Target, ATP-dependent zinc metalloprotease FtsH from Enterobacteriaceae: MASESNGRKVDYSTFLQEVNNDQVREARINGREINVTKKDSNRYTTYIPVQDPKLLDNLLTKNVKVVGEPPEEPLEHHHHHH
Starting binder, a nanobody numbered sequentially from its first residue: QVQLVESGGGLVQAGGSLRLSCAASGRTSDISKIGWFRQAPGKEREIVGAIKWSSGTTYYADSVRGRVTISRDYAQNTVYLQMNSLKPEDTAVYYCAAMMWEEDPLGRGPMLSFYWGQGTQVTVSS

Every structure and outcome here was computed rather than measured, so real binding may differ from what is described.

### Trial 1: W101S

W101 sits in CDR3 of the binder. In the starting design, the first incumbent, its broad aromatic side chain lay against the target loop residues I48, Q51 and D52. The replacement put a small, polar serine there.

Predicted affinity fell sharply, and the incumbent stayed. The model found no reliable placement for S101, so its contacts can't be read. The likely reason is lost size: serine is too small to cover the surface that tryptophan did.

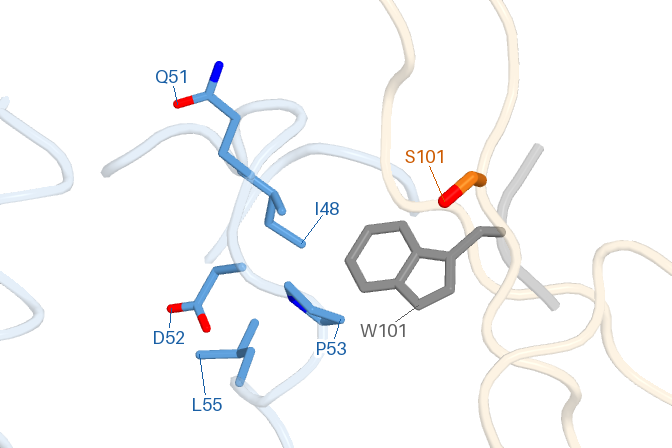
W101S, with the old side chain in gray, the new one in orange and target residues I48, Q51, D52, P53 and L55 in blue. Only one of the repeated predictions is pictured each time, with dashes for its possible hydrogen bonds; only those that persist from model to model count as bonds in the text.

### Trial 2: K33L

K33, in CDR1, made a salt bridge with the target's D57, hydrogen-bonded to the backbone of P53 and rested on L56. Leucine keeps a greasy side chain but gives up the charge.

The variant ranked level with the incumbent, which was kept. L33 still touched L56, but both polar contacts were gone. Elsewhere, the binder's E46 lost its packing on K65, and I47 lost both its packing on V66 and its backbone pairing with it. Since so many losses left the ranking unmoved, the lysine's polar contacts probably contributed little overall.

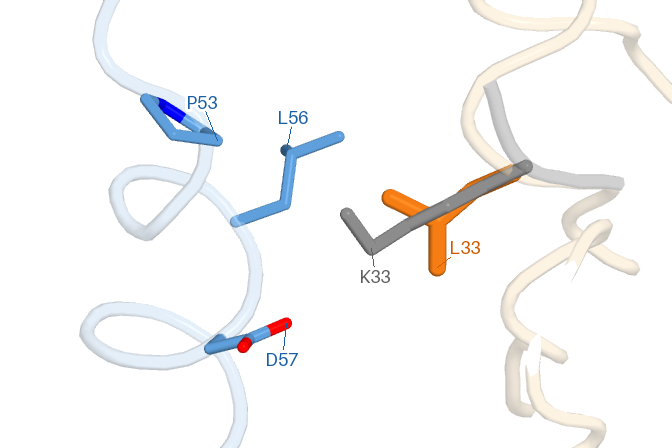
K33L beside target residues P53, L56 and D57.

### Trial 3: L112R

L112 lies in CDR3, where its side chain packed on I29, in a target strand, and its backbone paired with that of G31. The replacement brought in a long, positively charged arginine.

In silico, the variant underperformed the incumbent by a wide margin and was dropped. R112 had no dependable modelled position. A charged side chain is probably a poor substitute for leucine against a hydrophobic residue such as I29.

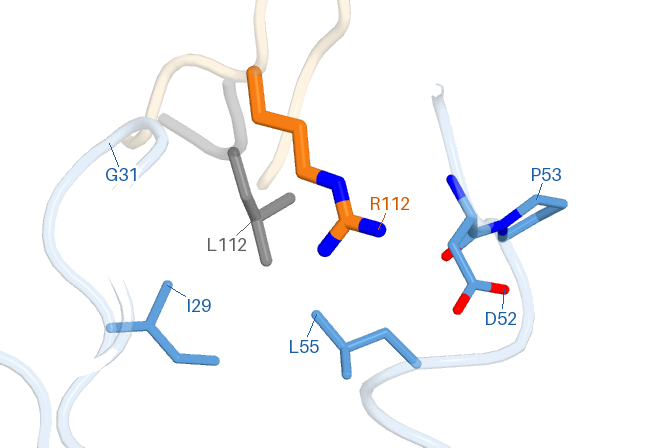
L112R laid onto the earlier design's pose, with target residues I29, G31, D52, P53 and L55.

### Trial 4: D104Y

D104, also in CDR3, packed against the target's R32, an acid next to a base. Tyrosine is larger, aromatic and uncharged.

This ranked worse, so the incumbent held. Y104 still packed on R32, but two binder neighbors, R108 and M111, no longer did. The bulkier ring may have crowded them away from a residue that all three had shared.

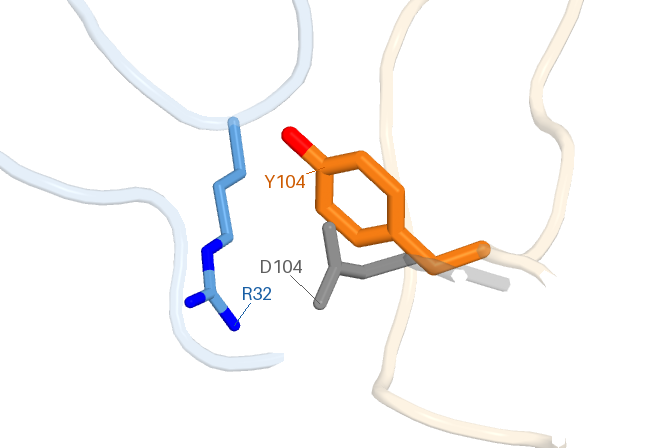
D104Y beside target residue R32.

### Trial 5: W101L/D104G

Two CDR3 positions changed together. W101 still covered I48, Q51 and D52, while D104 packed on R32. Leucine is hydrophobic but smaller than tryptophan, and glycine has no side chain at all.

Predicted affinity dropped heavily, and neither replacement was carried forward. Both new residues lacked a trustworthy placement. The pair can't be split, though the result agrees with W101S in suggesting that a smaller residue doesn't replace the tryptophan.

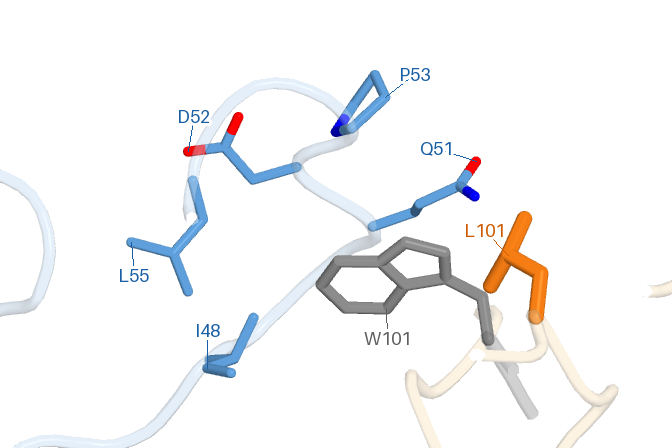
W101L, from the paired replacement, with target residues I48, Q51, D52, P53 and L55.

### Trial 6: P110A

P110, further along CDR3, packed on the target loop residues P49, V50 and Q51. Alanine is smaller and lacks proline's ring, which ties up the backbone nitrogen.

The variant far outperformed the incumbent in silico and became the new one. A110 kept its packing on V50 and Q51, gave up P49, and gained a backbone-to-backbone hydrogen bond with I48. Alanine's freer backbone probably made that bond possible, at the cost of a little surface contact.

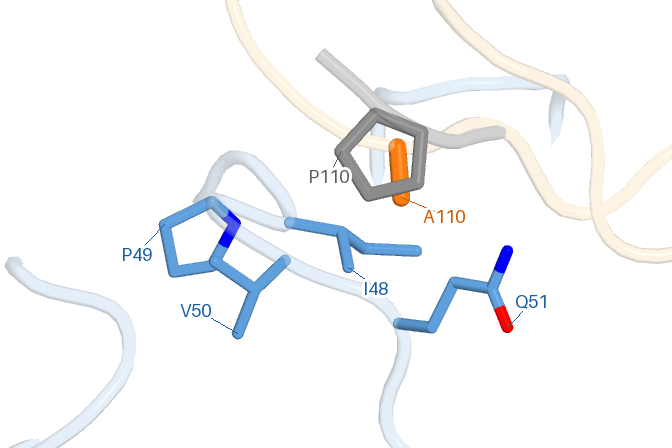
P110A with target residues I48, P49, V50 and Q51.

### Trial 7: S32E

S32, in CDR1, had no lasting contact with the target. The replacement, made on the design carrying A110, gave this position a longer, negatively charged side chain.

It ranked worse than the incumbent, which remained in place. E32 only grazed P53 and L56. In the binder's framework, E44 lost its packing on V67, while R45 lost its backbone pairing with G68 and its contact with P70. A charged group gains little from neighbors like P53 and L56, though why the framework contacts were lost is unclear.

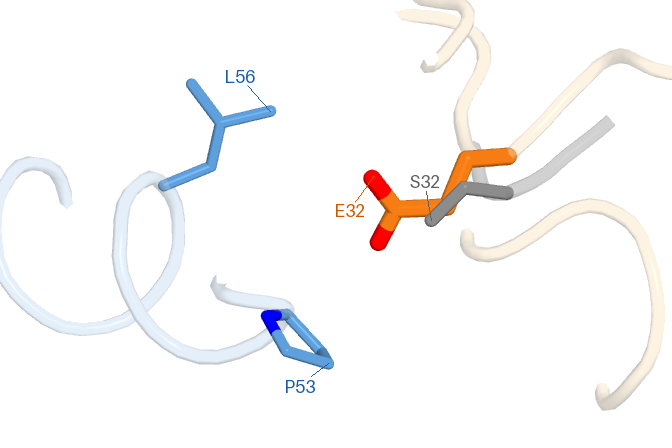
S32E near target residues P53 and L56.

### Trial 8: M111Q/L112S

These neighbors sit in the middle of the CDR3 contact. M111 packed on G31 and R32; L112 packed on I29 and paired through its backbone with G31. Both hydrophobic side chains were exchanged for polar ones.

The double variant's predicted affinity was far lower, leaving the incumbent unchanged. Neither Q111 nor S112 was placed with confidence. Loss of hydrophobic contact is the likely theme, but this trial can't assign the damage to one position.

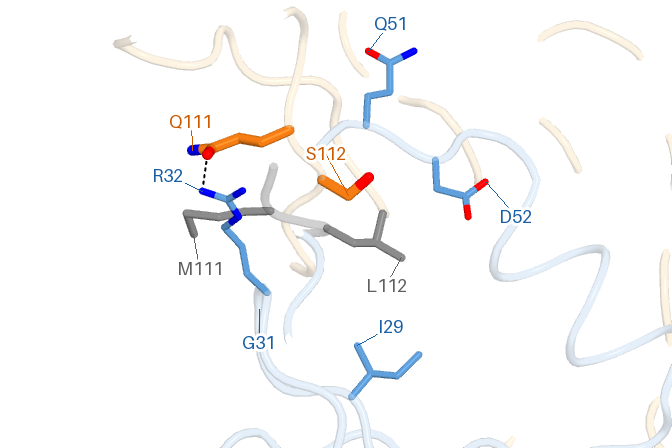
M111Q/L112S with target residues I29, G31, R32, Q51 and D52.

### Trial 9: M111W

Here M111 changed alone, from a flexible side chain packed on G31 and R32 to a large, rigid aromatic one.

The result was much worse in the ranking, and methionine was retained. Yet W111 packed on the same two target residues, and the binder's D62 even gained a hydrogen bond to N63. The one recorded loss was D104's packing on R32. Tryptophan's bulk may fit poorly here, but the contacts alone don't account for so large a fall.

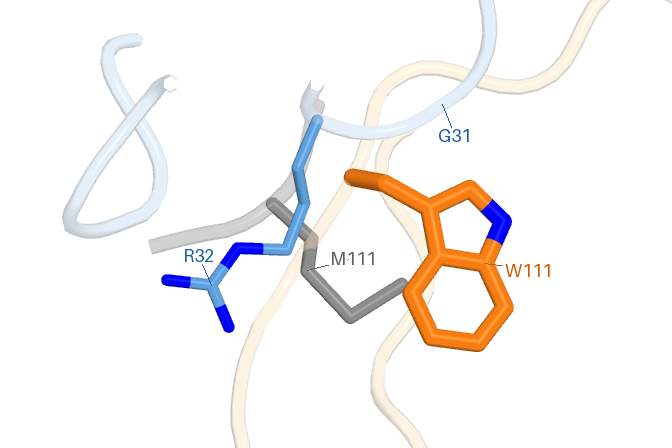
M111W beside target residues G31 and R32.

### Trial 10: M111L/L112E

The same pair was altered again. M111, on G31 and R32, became another hydrophobic residue, while L112, on I29 and paired with G31, became an acid.

Once more the variant underperformed badly in silico, and the incumbent survived. Neither new side chain had a reliable position. Glutamate's charge seems ill suited to packing on I29, but M111L came with it, so the blame can't be apportioned.

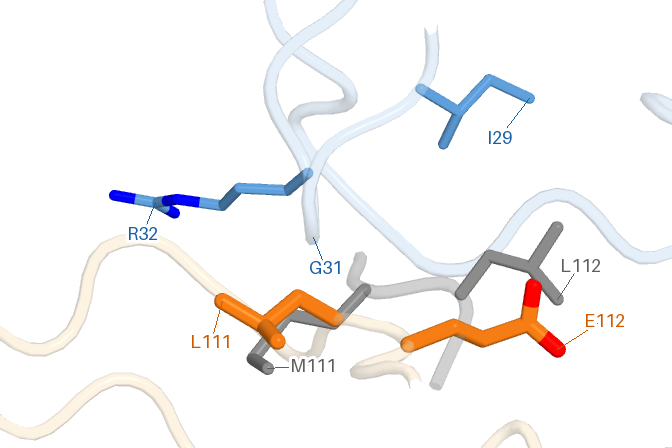
M111L/L112E with target residues I29, G31 and R32.

### Trial 11: L112F

This replacement kept position 112 hydrophobic, exchanging leucine, with its packing on I29 and backbone bond to G31, for the larger, aromatic phenylalanine.

Predicted affinity fell, though less steeply than with arginine at this position, and leucine stayed. F112 reproduced both contacts, so the contacts don't explain the decline. The extra size may simply fit less well.

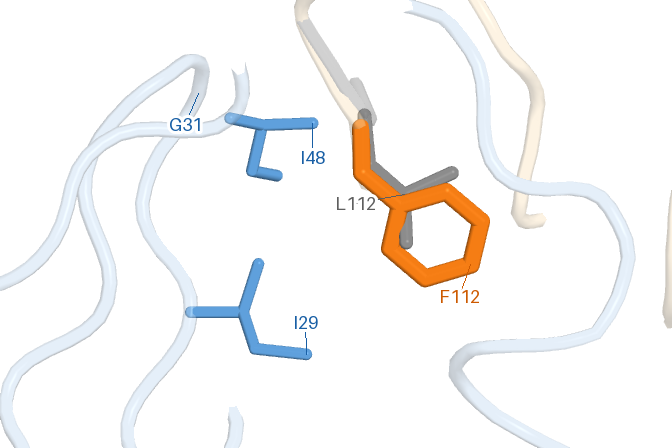
L112F with target residues I29, G31 and I48.

### Trial 12: F114N

F114, near the end of CDR3, packed on I29 and G68, which lie in strands of the target. Asparagine is smaller, polar and not aromatic.

The variant ranked far below the incumbent and went no further. N114 could not be placed confidently. Losing a large hydrophobic surface beside I29 is the probable cause.

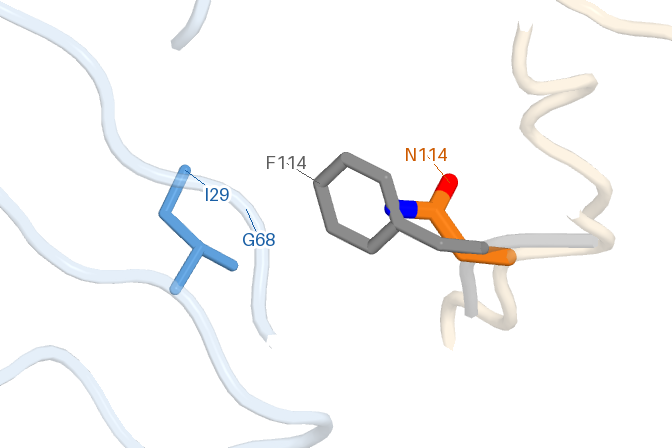
F114N laid onto the earlier design's pose, with target residues I29 and G68.

### Trial 13: Y59K/G109Q

Y59, in CDR2, hydrogen-bonded to D57 and packed on D57 and L60, both in a target helix. G109, in CDR3, made only slight contact with R32, I48 and P49. The pair introduced a positive charge at 59 and a longer polar side chain at 109.

Together they ranked far worse, so both were set aside. K59 kept the packing on D57 and L60 without the hydrogen bond. Q109 bonded to R32 and packed on it, while D104 and R108 lost their packing there. Q109 may have displaced those neighbors, but the trial doesn't show which replacement did the harm.

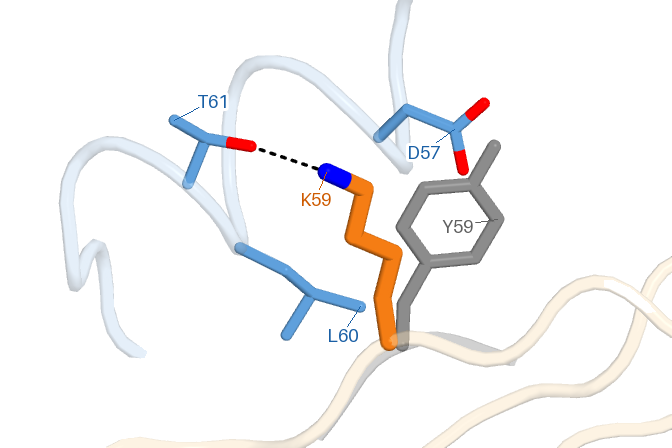
Y59K, from the paired replacement, with target residues D57, L60 and T61.

### Trial 14: R108S/L112E

R108, in CDR3, packed on R32 despite their matching positive charges. L112 still held I29 and G31. Serine removed the charge at 108, and glutamate added one at 112.

Predicted affinity fell by a large amount, and the incumbent was untouched. Neither S108 nor E112 settled into a credible position. An acid again replaced the leucine facing I29, a plausible problem, but R108S may also have contributed.

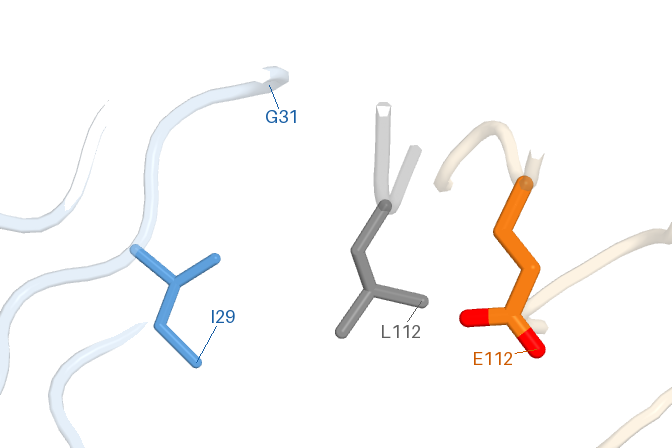
L112E, from the paired replacement, laid onto the earlier design's pose with target residues I29 and G31.

### Trial 15: L112P

The last replacement at 112 exchanged leucine for proline, which is nonpolar but has a constrained backbone. At stake were the packing on I29 and the backbone bond with G31.

Proline ranked much worse than leucine, which was kept. P112 had no firm modelled placement. Its ring restricts backbone hydrogen bonding, a likely handicap where the incumbent relied on a backbone pair.

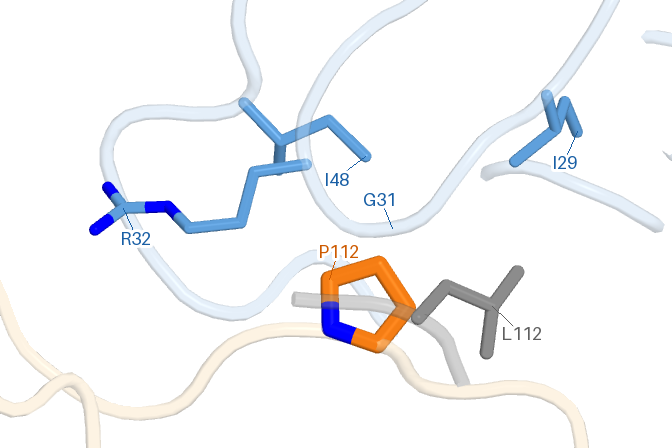
L112P with target residues I29, G31, R32 and I48.

### Trial 16: K33D/E103D

K33 again offered its salt bridge with D57, its bond to the backbone of P53 and its packing on L56. E103, in CDR3, had no steady target contact. One replacement reversed a charge; the other shortened an acid.

The pair ranked better and became the incumbent. D33 only brushed L56, but D103 hydrogen-bonded to Q51. The binder's K52 and R65 gained bonds to the backbones of P53 and L60, respectively, while Y59 lost its bond to D57. These new polar contacts may outweigh those lost with K33, though the two replacements weren't tested apart.

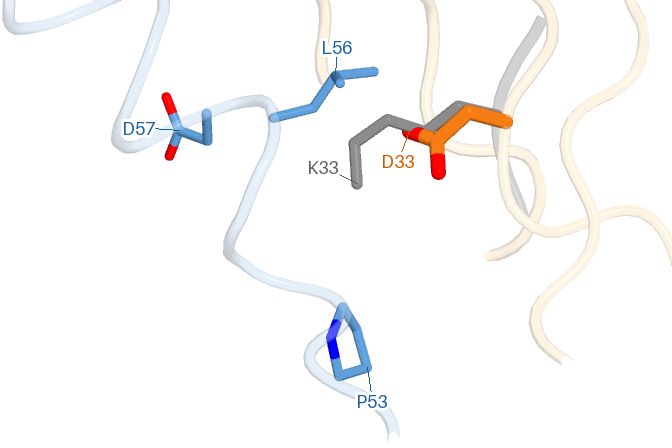
K33D, from the paired replacement, with target residues P53, L56 and D57.

### Trial 17: Y59K

Y59 now packed on D57 and L60 without its former hydrogen bond. Lysine was tried here alone, on the design carrying D33 and D103.

It outperformed the incumbent in silico and took its place. K59 packed on the same two residues. Its positive charge near the acidic D57 may help, although no salt bridge was modelled.

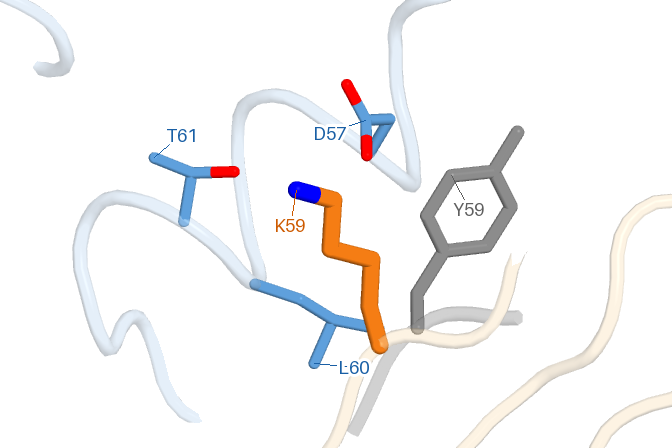
Y59K with target residues D57, L60 and T61.

### The final design

The overall best carries K33D, Y59K, E103D and P110A, and its predicted affinity is far above that of the start: QVQLVESGGGLVQAGGSLRLSCAASGRTSDISDIGWFRQAPGKEREIVGAIKWSSGTTKYADSVRGRVTISRDYAQNTVYLQMNSLKPEDTAVYYCAAMMWEDDPLGRGAMLSFYWGQGTQVTVSS

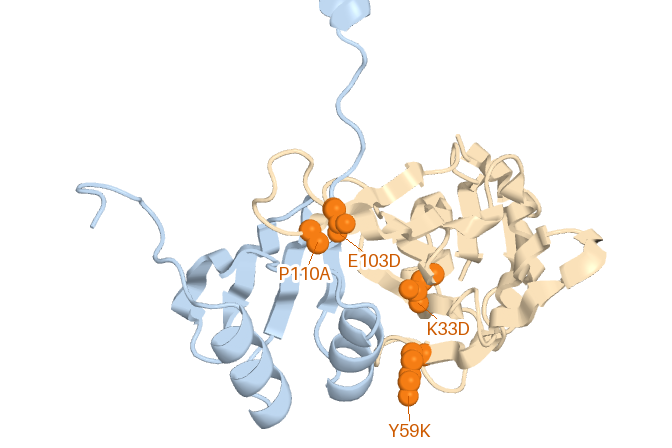
The whole final complex, with the target in pale blue, the binder in pale orange and the side chains that differ from the start as orange spheres.

### What this target wants from a binder

The predictions favor a largely hydrophobic CDR3. Position 112 wants leucine: arginine, proline and even phenylalanine fared worse. F114 should stay large and hydrophobic against I29 and G68, and W101 should stay broad over the loop around I48 to D52. At 111, methionine is the safest choice; tryptophan failed alone, while glutamine and leucine were tried only alongside changes at 112.

At 110, alanine is favored over proline, probably because its backbone can pair with I48. An acid at 104 suits R32 better than tyrosine does. Lysine at 59 is favored beside D57 and L60 in the final background; its earlier failure came with G109Q, which makes that partner suspect but not proven guilty.

Position 33 looks tolerant, since leucine matched lysine and aspartate joined a successful pair. Aspartate at 103 may help by reaching Q51, but its share of that gain is unknown. Glutamate at 32 is best avoided. In the framework, I47 on L56, L60 and V66, and W116 on G68, E69 and P71, support the final interface, but neither was varied.